The target is a Tctex-1 family protein from Parabasalia.

Target sequence: MSAPKFETDAVRSITDQSIQSTLNNQVYDHSAVNKWSSEILEMTLRTLCERFPAYKFVSQCLILQKAGGGLHVSSSCYWDSNSDGMVTVRWENESMHCIVSIYGLAVQ

Starting binder sequence: PKRKPPKVEVEFEIPPNADYSIETAAINKKGKLTKAKKAEKKGLSIEAANELLAKMVAEAAEEDEEEEQ

All structures and binding outcomes described here are computed predictions, not experimental measurements.

## Variant 1

Four binder substitutions, Pro15 to Leu, Ile22 to Phe, Ile27 to Met and Glu65 to Asp, make predicted binding far weaker than in the starting design, which remains the reference. Originally, loop residue Pro15 rests on target Gly69 and Gly70. On the binder's second strand, Ile22 meets target Gln60 and Leu62, and Ile27 meets target Leu45, Arg46, Cys49 and Phe57. Helix residue Glu65 has no stable contact. Larger or more flexible side chains may fit poorly, but the variant cannot be placed reliably on the target, so the cause is unresolved.

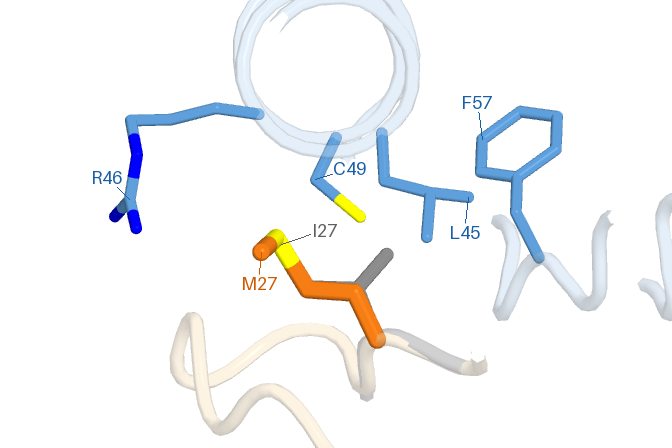
Ile27 to Met near target Leu45, Arg46, Cys49 and Phe57, with the old side chain gray, the new one orange and target residues blue. Dashes in these pictures mark polar contacts in a single prediction; the description keeps to bonds found in a majority of the models.

## Variant 2

Ser21 to Leu and Thr24 to Ser leave predicted binding about the same, and neither is kept. Both lie on the second strand. Leu21 trades a hydrogen bond to target Asn34 for packing against it, plausibly an even exchange. Ser24, like threonine, only grazes the target.

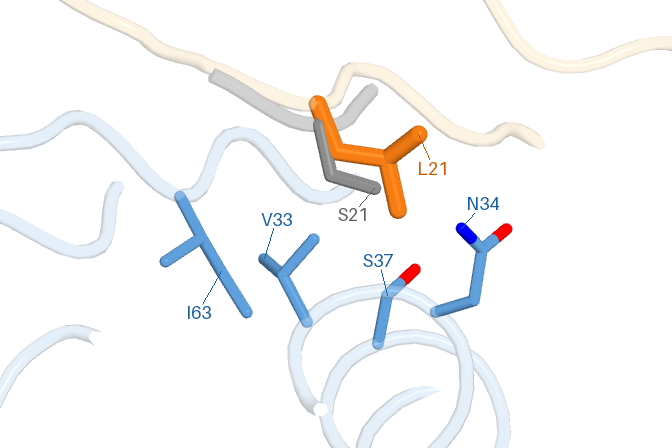
Ser21 to Leu beside target Val33, Asn34, Ser37 and Ile63.

## Variant 3

Lys7 to Val, Val10 to Pro, Glu11 to Lys and Phe12 to Gln come out level with the reference in the prediction and are dropped. On this first strand, positions 7 and 11 keep their backbone bonds to target Tyr78 and Ser74, while Pro10 loosens contact with target Ser75. Gln12 gives up phenylalanine's packing on target Leu62 and Ile99 but hydrogen-bonds to target Gln60. That bond and new packing of Val7 on target Tyr78 may offset the losses.

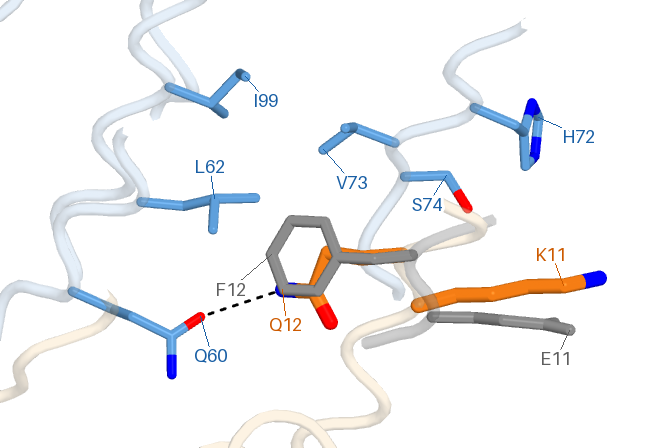
Phe12 to Gln and Glu11 to Lys with target Gln60, Leu62, His72, Val73, Ser74 and Ile99.

## Variant 4

With Arg3 to Phe, Asp19 to Asn, Ile22 to Val and Asp64 to Ala, predicted binding is essentially unchanged, so the reference stands. Phe3 loses the N-terminal loop's salt bridge to target Asp84. Asn19 still lies against target Tyr28, His30 and Gln65, and Val22 preserves isoleucine's contacts. In the helix, Ala64 exchanges a salt bridge to target Lys56 for packing, while binder Glu67 takes over the bridge, possibly compensating.

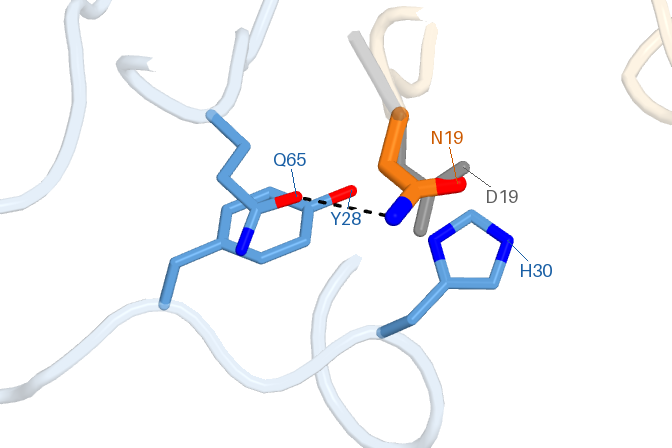
Asp19 to Asn beside target Tyr28, His30 and Gln65.

## Variant 5

Lys7 to Val, Val10 to Met, Ser21 to Pro and Ala25 to Met are together expected to hurt binding and are discarded. Met10 shifts from target Ser75 to Ser101, and Met25 reaches beyond target Leu41 to Ser38 and Glu42. Pro21 loses hydrogen bonds to target Asn34 and the Ile63 backbone. Proline has no amide hydrogen for strand pairing, making it a likely, though unisolated, cause.

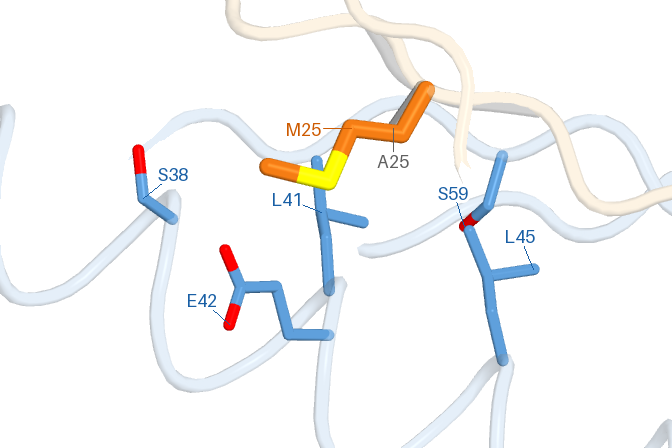
Ala25 to Met with target Ser38, Leu41, Glu42, Leu45 and Ser59.

## Variant 6

Arg3 to Lys, Phe12 to Arg, Ser21 to Phe and Glu65 to Leu are predicted to impair binding, and none is retained. Lys3 loses arginine's links to target Asp84 and the Ala106 backbone. Arg12 bonds to target Gln60, as glutamine did, but brings a charge near nonpolar target Leu62 and Ile99, which may be costly. Phe21 packs more widely than serine but forfeits the bond to target Asn34. Position 65 stays clear of the target.

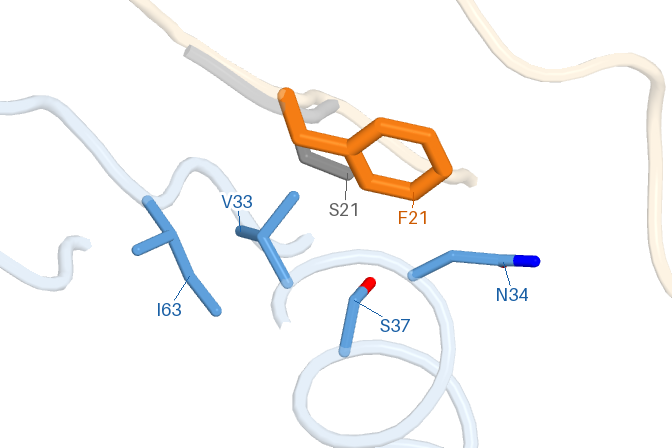
Ser21 to Phe beside target Val33, Asn34, Ser37 and Ile63.

## Variant 7

Predicted binding is stronger with Val10 to Ile and Thr24 to Asn, and this variant becomes the reference. Ile10 keeps valine's contact with target Ser75. Where threonine only brushed the surface, Asn24 packs against target Gln60 and hydrogen-bonds to it, a natural pairing of amides. Binder Met56 also gains contact with target Val58. The substitutions' separate contributions are unknown.

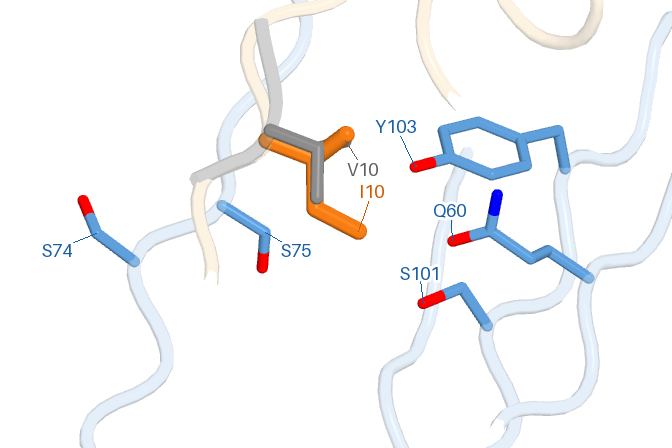
Val10 to Ile with target Gln60, Ser74, Ser75, Ser101 and Tyr103.

## Variant 8

Lys2 to Tyr, Glu13 to Asn, Asn24 to Gln and Ala26 to Val make no appreciable difference to predicted binding and are not adopted. Position 2 is peripheral. Asn13, Gln24 and Val26 preserve the contacts with target His72, Gln60 and Val58, respectively, suggesting that these sites accept conservative changes.

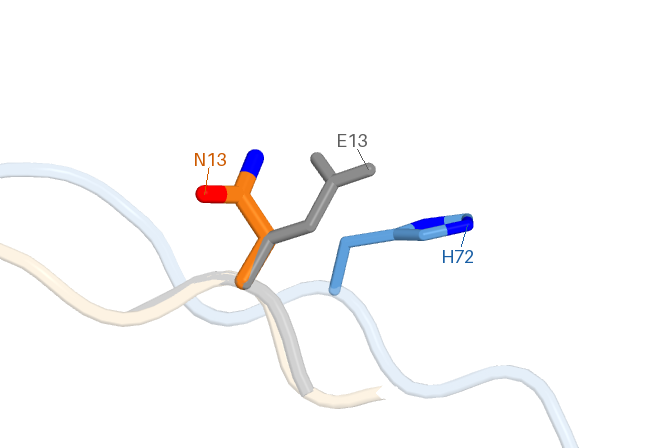
Glu13 to Asn beside target His72.

## Variant 9

Lys7 to Glu, Glu9 to His, Ser21 to Tyr and Ala25 to Ile come out ahead in the prediction, and all enter the reference. Positions 7 and 9 retain their backbone pairing with target Tyr78 and Ser76. Tyr21 replaces serine's side-chain hydrogen bonds with packing across target Val33, Asn34 and Ser37. Ile25 extends alanine's contact with target Leu41 to Leu45. Fuller coverage of this target helix may explain the gain, with branched, nonpolar isoleucine suiting both the leucines and its own strand.

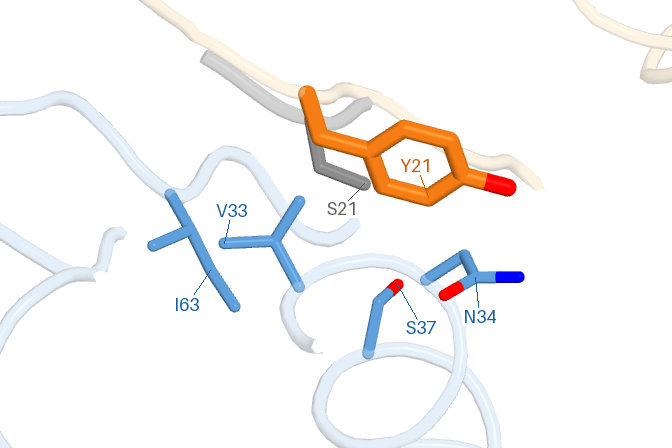
Ser21 to Tyr beside target Val33, Asn34, Ser37 and Ile63.

## Variant 10

Lys4 to Gln, Tyr21 to Phe, Ile27 to Val and Leu33 to Phe weaken predicted binding and are set aside. Gln4 still contacts target Asp80, though without a complementary charge, and Phe21 keeps tyrosine's contacts. The shorter Val27 and the third strand's Phe33 both lose contact with target Arg46. Poorer packing there may contribute, although no substitution is tested alone.

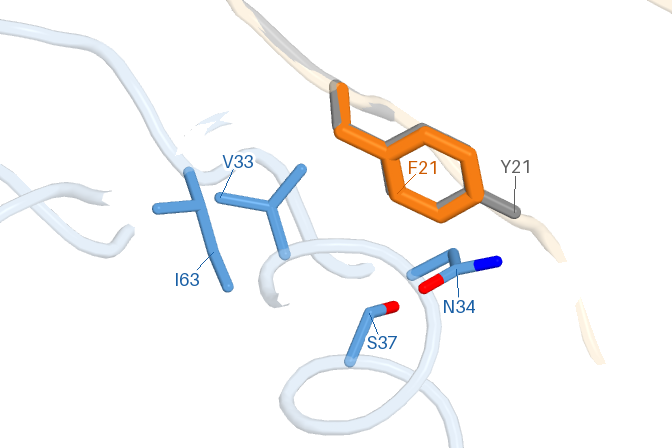
Tyr21 to Phe beside target Val33, Asn34, Ser37 and Ile63.

## Variant 11

The pair Arg3 to Lys and Tyr20 to Phe falls behind in the prediction, leaving the reference in place. Phe20, on the second strand, maintains packing on target Leu62 and Leu64. Lys3 lies against target Asp80 but again loses the links to Asp84 and Ala106. That loss is a possible cause, though it was tolerated in variant 4, and the missing tyrosine hydroxyl could also matter.

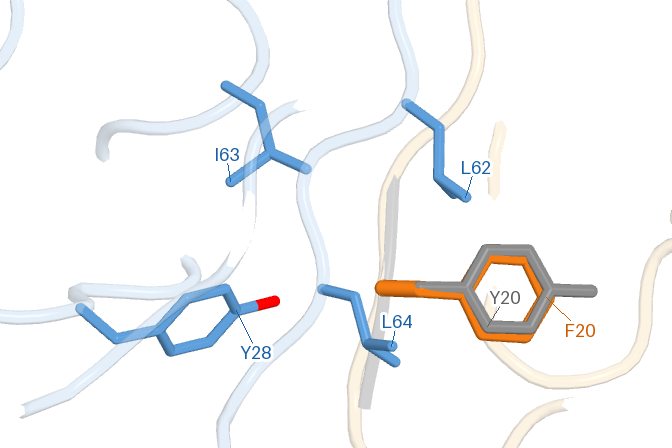
Tyr20 to Phe with target Tyr28, Leu62, Ile63 and Leu64.

## Variant 12

Glu7 to Met and Ile14 to Val are expected neither to help nor to hurt, and are not carried forward. Position 7 binds target Tyr78 through the backbone, which probably explains its tolerance. In the loop after the first strand, the smaller Val14 still reaches target Leu64.

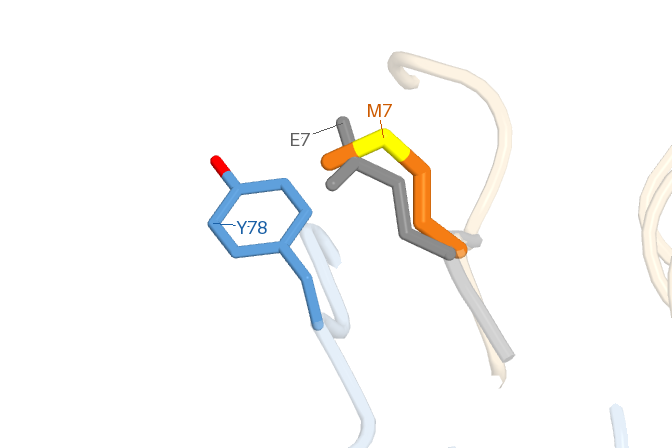
Glu7 to Met beside target Tyr78.

## Variant 13

Predicted binding is weaker with Glu13 to Trp and Asn24 to Arg, so both are dropped. Trp13 keeps its backbone pairing with target His72, but its side chain packs on target Gly70 instead. Arg24 touches target Gln60 without the hydrogen bond that asparagine and glutamine form. Both replacements may be too large to preserve the local fit.

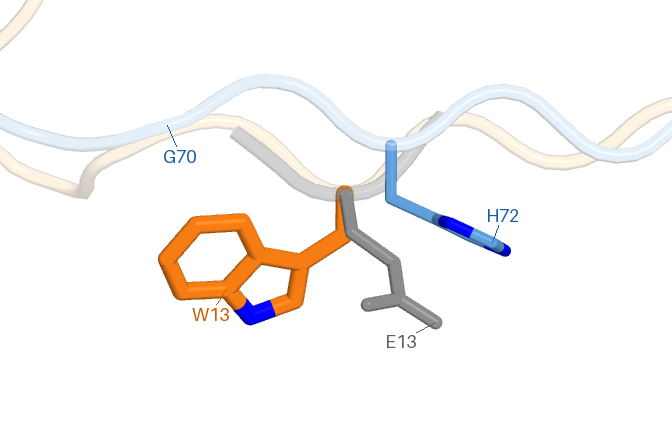
Glu13 to Trp near target Gly70 and His72.

## Variant 14

Lys29 to Arg and Asp64 to Ala are predicted to improve binding and join the reference. In the loop after the second strand, Arg29 keeps lysine's contact with target Val107, adds packing on target Lys56 and hydrogen-bonds to the target Pro53 backbone. Its long reach and guanidinium group plausibly secure this edge of the interface. Asp64 only skims target Lys56 by this stage, so alanine appears to sacrifice little, though the two effects are not separated.

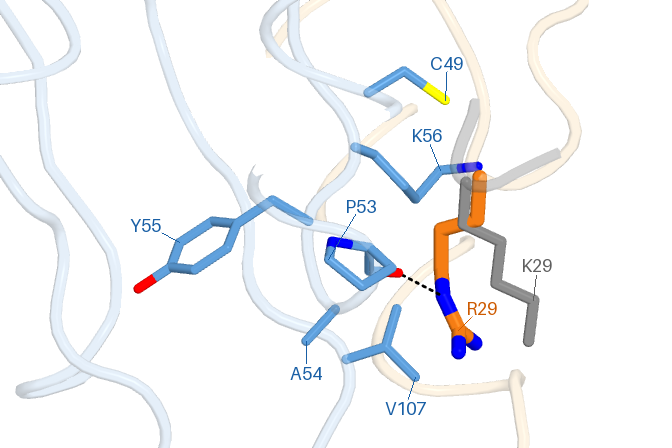
Lys29 to Arg with target Cys49, Pro53, Ala54, Tyr55, Lys56 and Val107.

## Variant 15

Arg3 to Lys with Leu53 to Phe is expected to hurt binding, and the reference is retained. Lys3 once more loses arginine's polar links. In the helix, Phe53 leaves target Tyr103, stays on Gln60 and reaches Val58, Ser59 and Met86. Binder Pro6 and Ile10 also change partners, suggesting that the ring disturbs nearby packing.

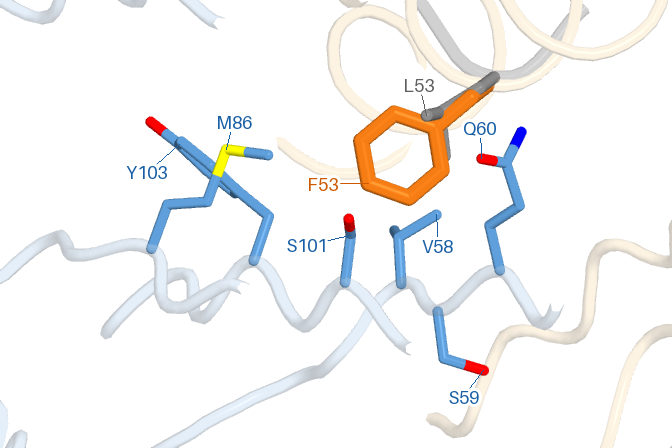
Leu53 to Phe with target Val58, Ser59, Gln60, Met86, Ser101 and Tyr103.

## Variant 16

Glu23 to Leu and Glu68 to Ser leave the binding prediction about level and are not kept. On the second strand, Leu23 replaces hydrogen bonds to target Ser37 and Ser38 with packing on both and on Leu41, apparently a fair trade. Near the binder's C-terminus, Ser68 gains a bond to the target Gln108 backbone.

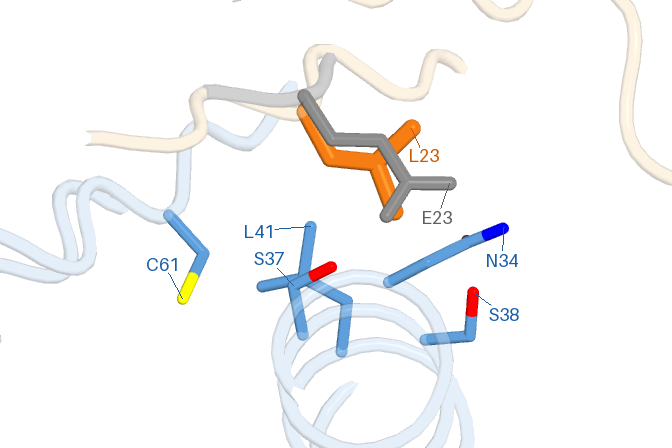
Glu23 to Leu with target Asn34, Ser37, Ser38, Leu41 and Cys61.

## Variant 17

Phe12 to Val combined with Glu23 to Leu makes predicted binding far weaker, and neither is adopted. Leu23 makes the same contacts as in variant 16, pointing to position 12 as the likelier cause. Val12 keeps target Val73 but loses Leu62 and Ile99. Unlike the glutamine tolerated in variant 3, it offers no hydrogen bond in return.

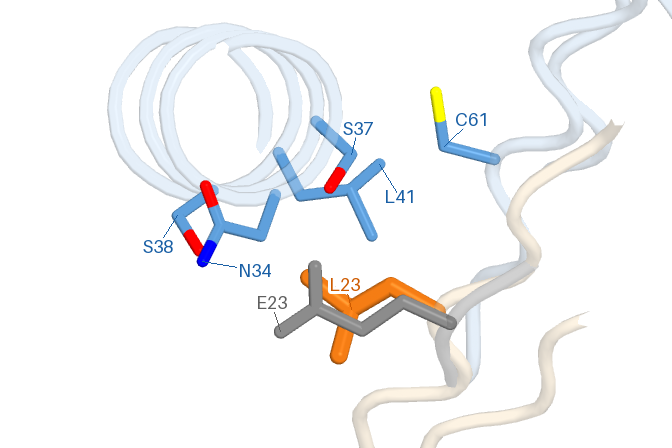
Glu23 to Leu beside target Asn34, Ser37, Ser38, Leu41 and Cys61.

## Final design

Variant 14 is the best overall, with a confidently modelled interface and far stronger predicted binding than the start. It combines Lys7 to Glu, Glu9 to His, Val10 to Ile, Ser21 to Tyr, Thr24 to Asn, Ala25 to Ile, Lys29 to Arg and Asp64 to Ala.

Final binder sequence: PKRKPPEVHIEFEIPPNADYYIENIAINRKGKLTKAKKAEKKGLSIEAANELLAKMVAEAAEEAEEEEQ

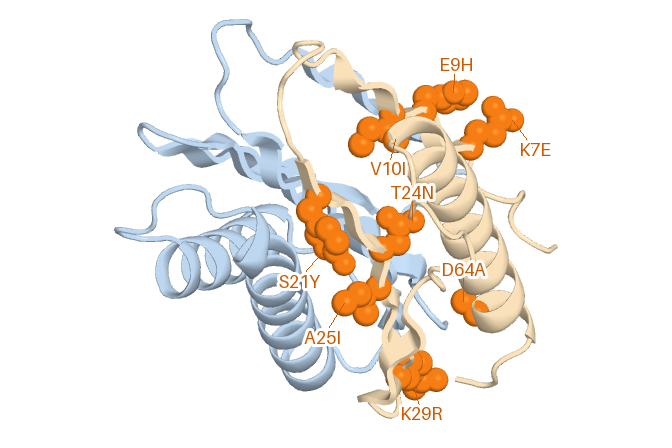
The final complex, with the target pale blue, the binder pale orange and side chains that differ from the start as orange spheres.

## What the target favors

The predictions favor two binder strands paired through their backbones with the target, one along His72 to Tyr78 and the other along Phe57 to Gln65. The favored nonpolar side chains are Phe12 against target Leu62, Val73 and Ile99, Ile25 and Ile27 against the target helix around Leu45, and Leu53 against target Tyr103. Binder Tyr21 covers target Val33, Asn34 and Ser37.

Favored polar contacts are an amide at binder position 24 for target Gln60, Arg29 for the target Pro53 backbone, and Arg3 for target Asp84. Binder position 7 tolerates varied side chains, and position 23 accepts glutamate or leucine.

The predictions argue against proline at binder position 21, valine or arginine at 12, lysine at 3, replacing Ile27, and very bulky residues at 13, 24 and 53. Because every variant combines substitutions, these preferences for individual positions remain inferences.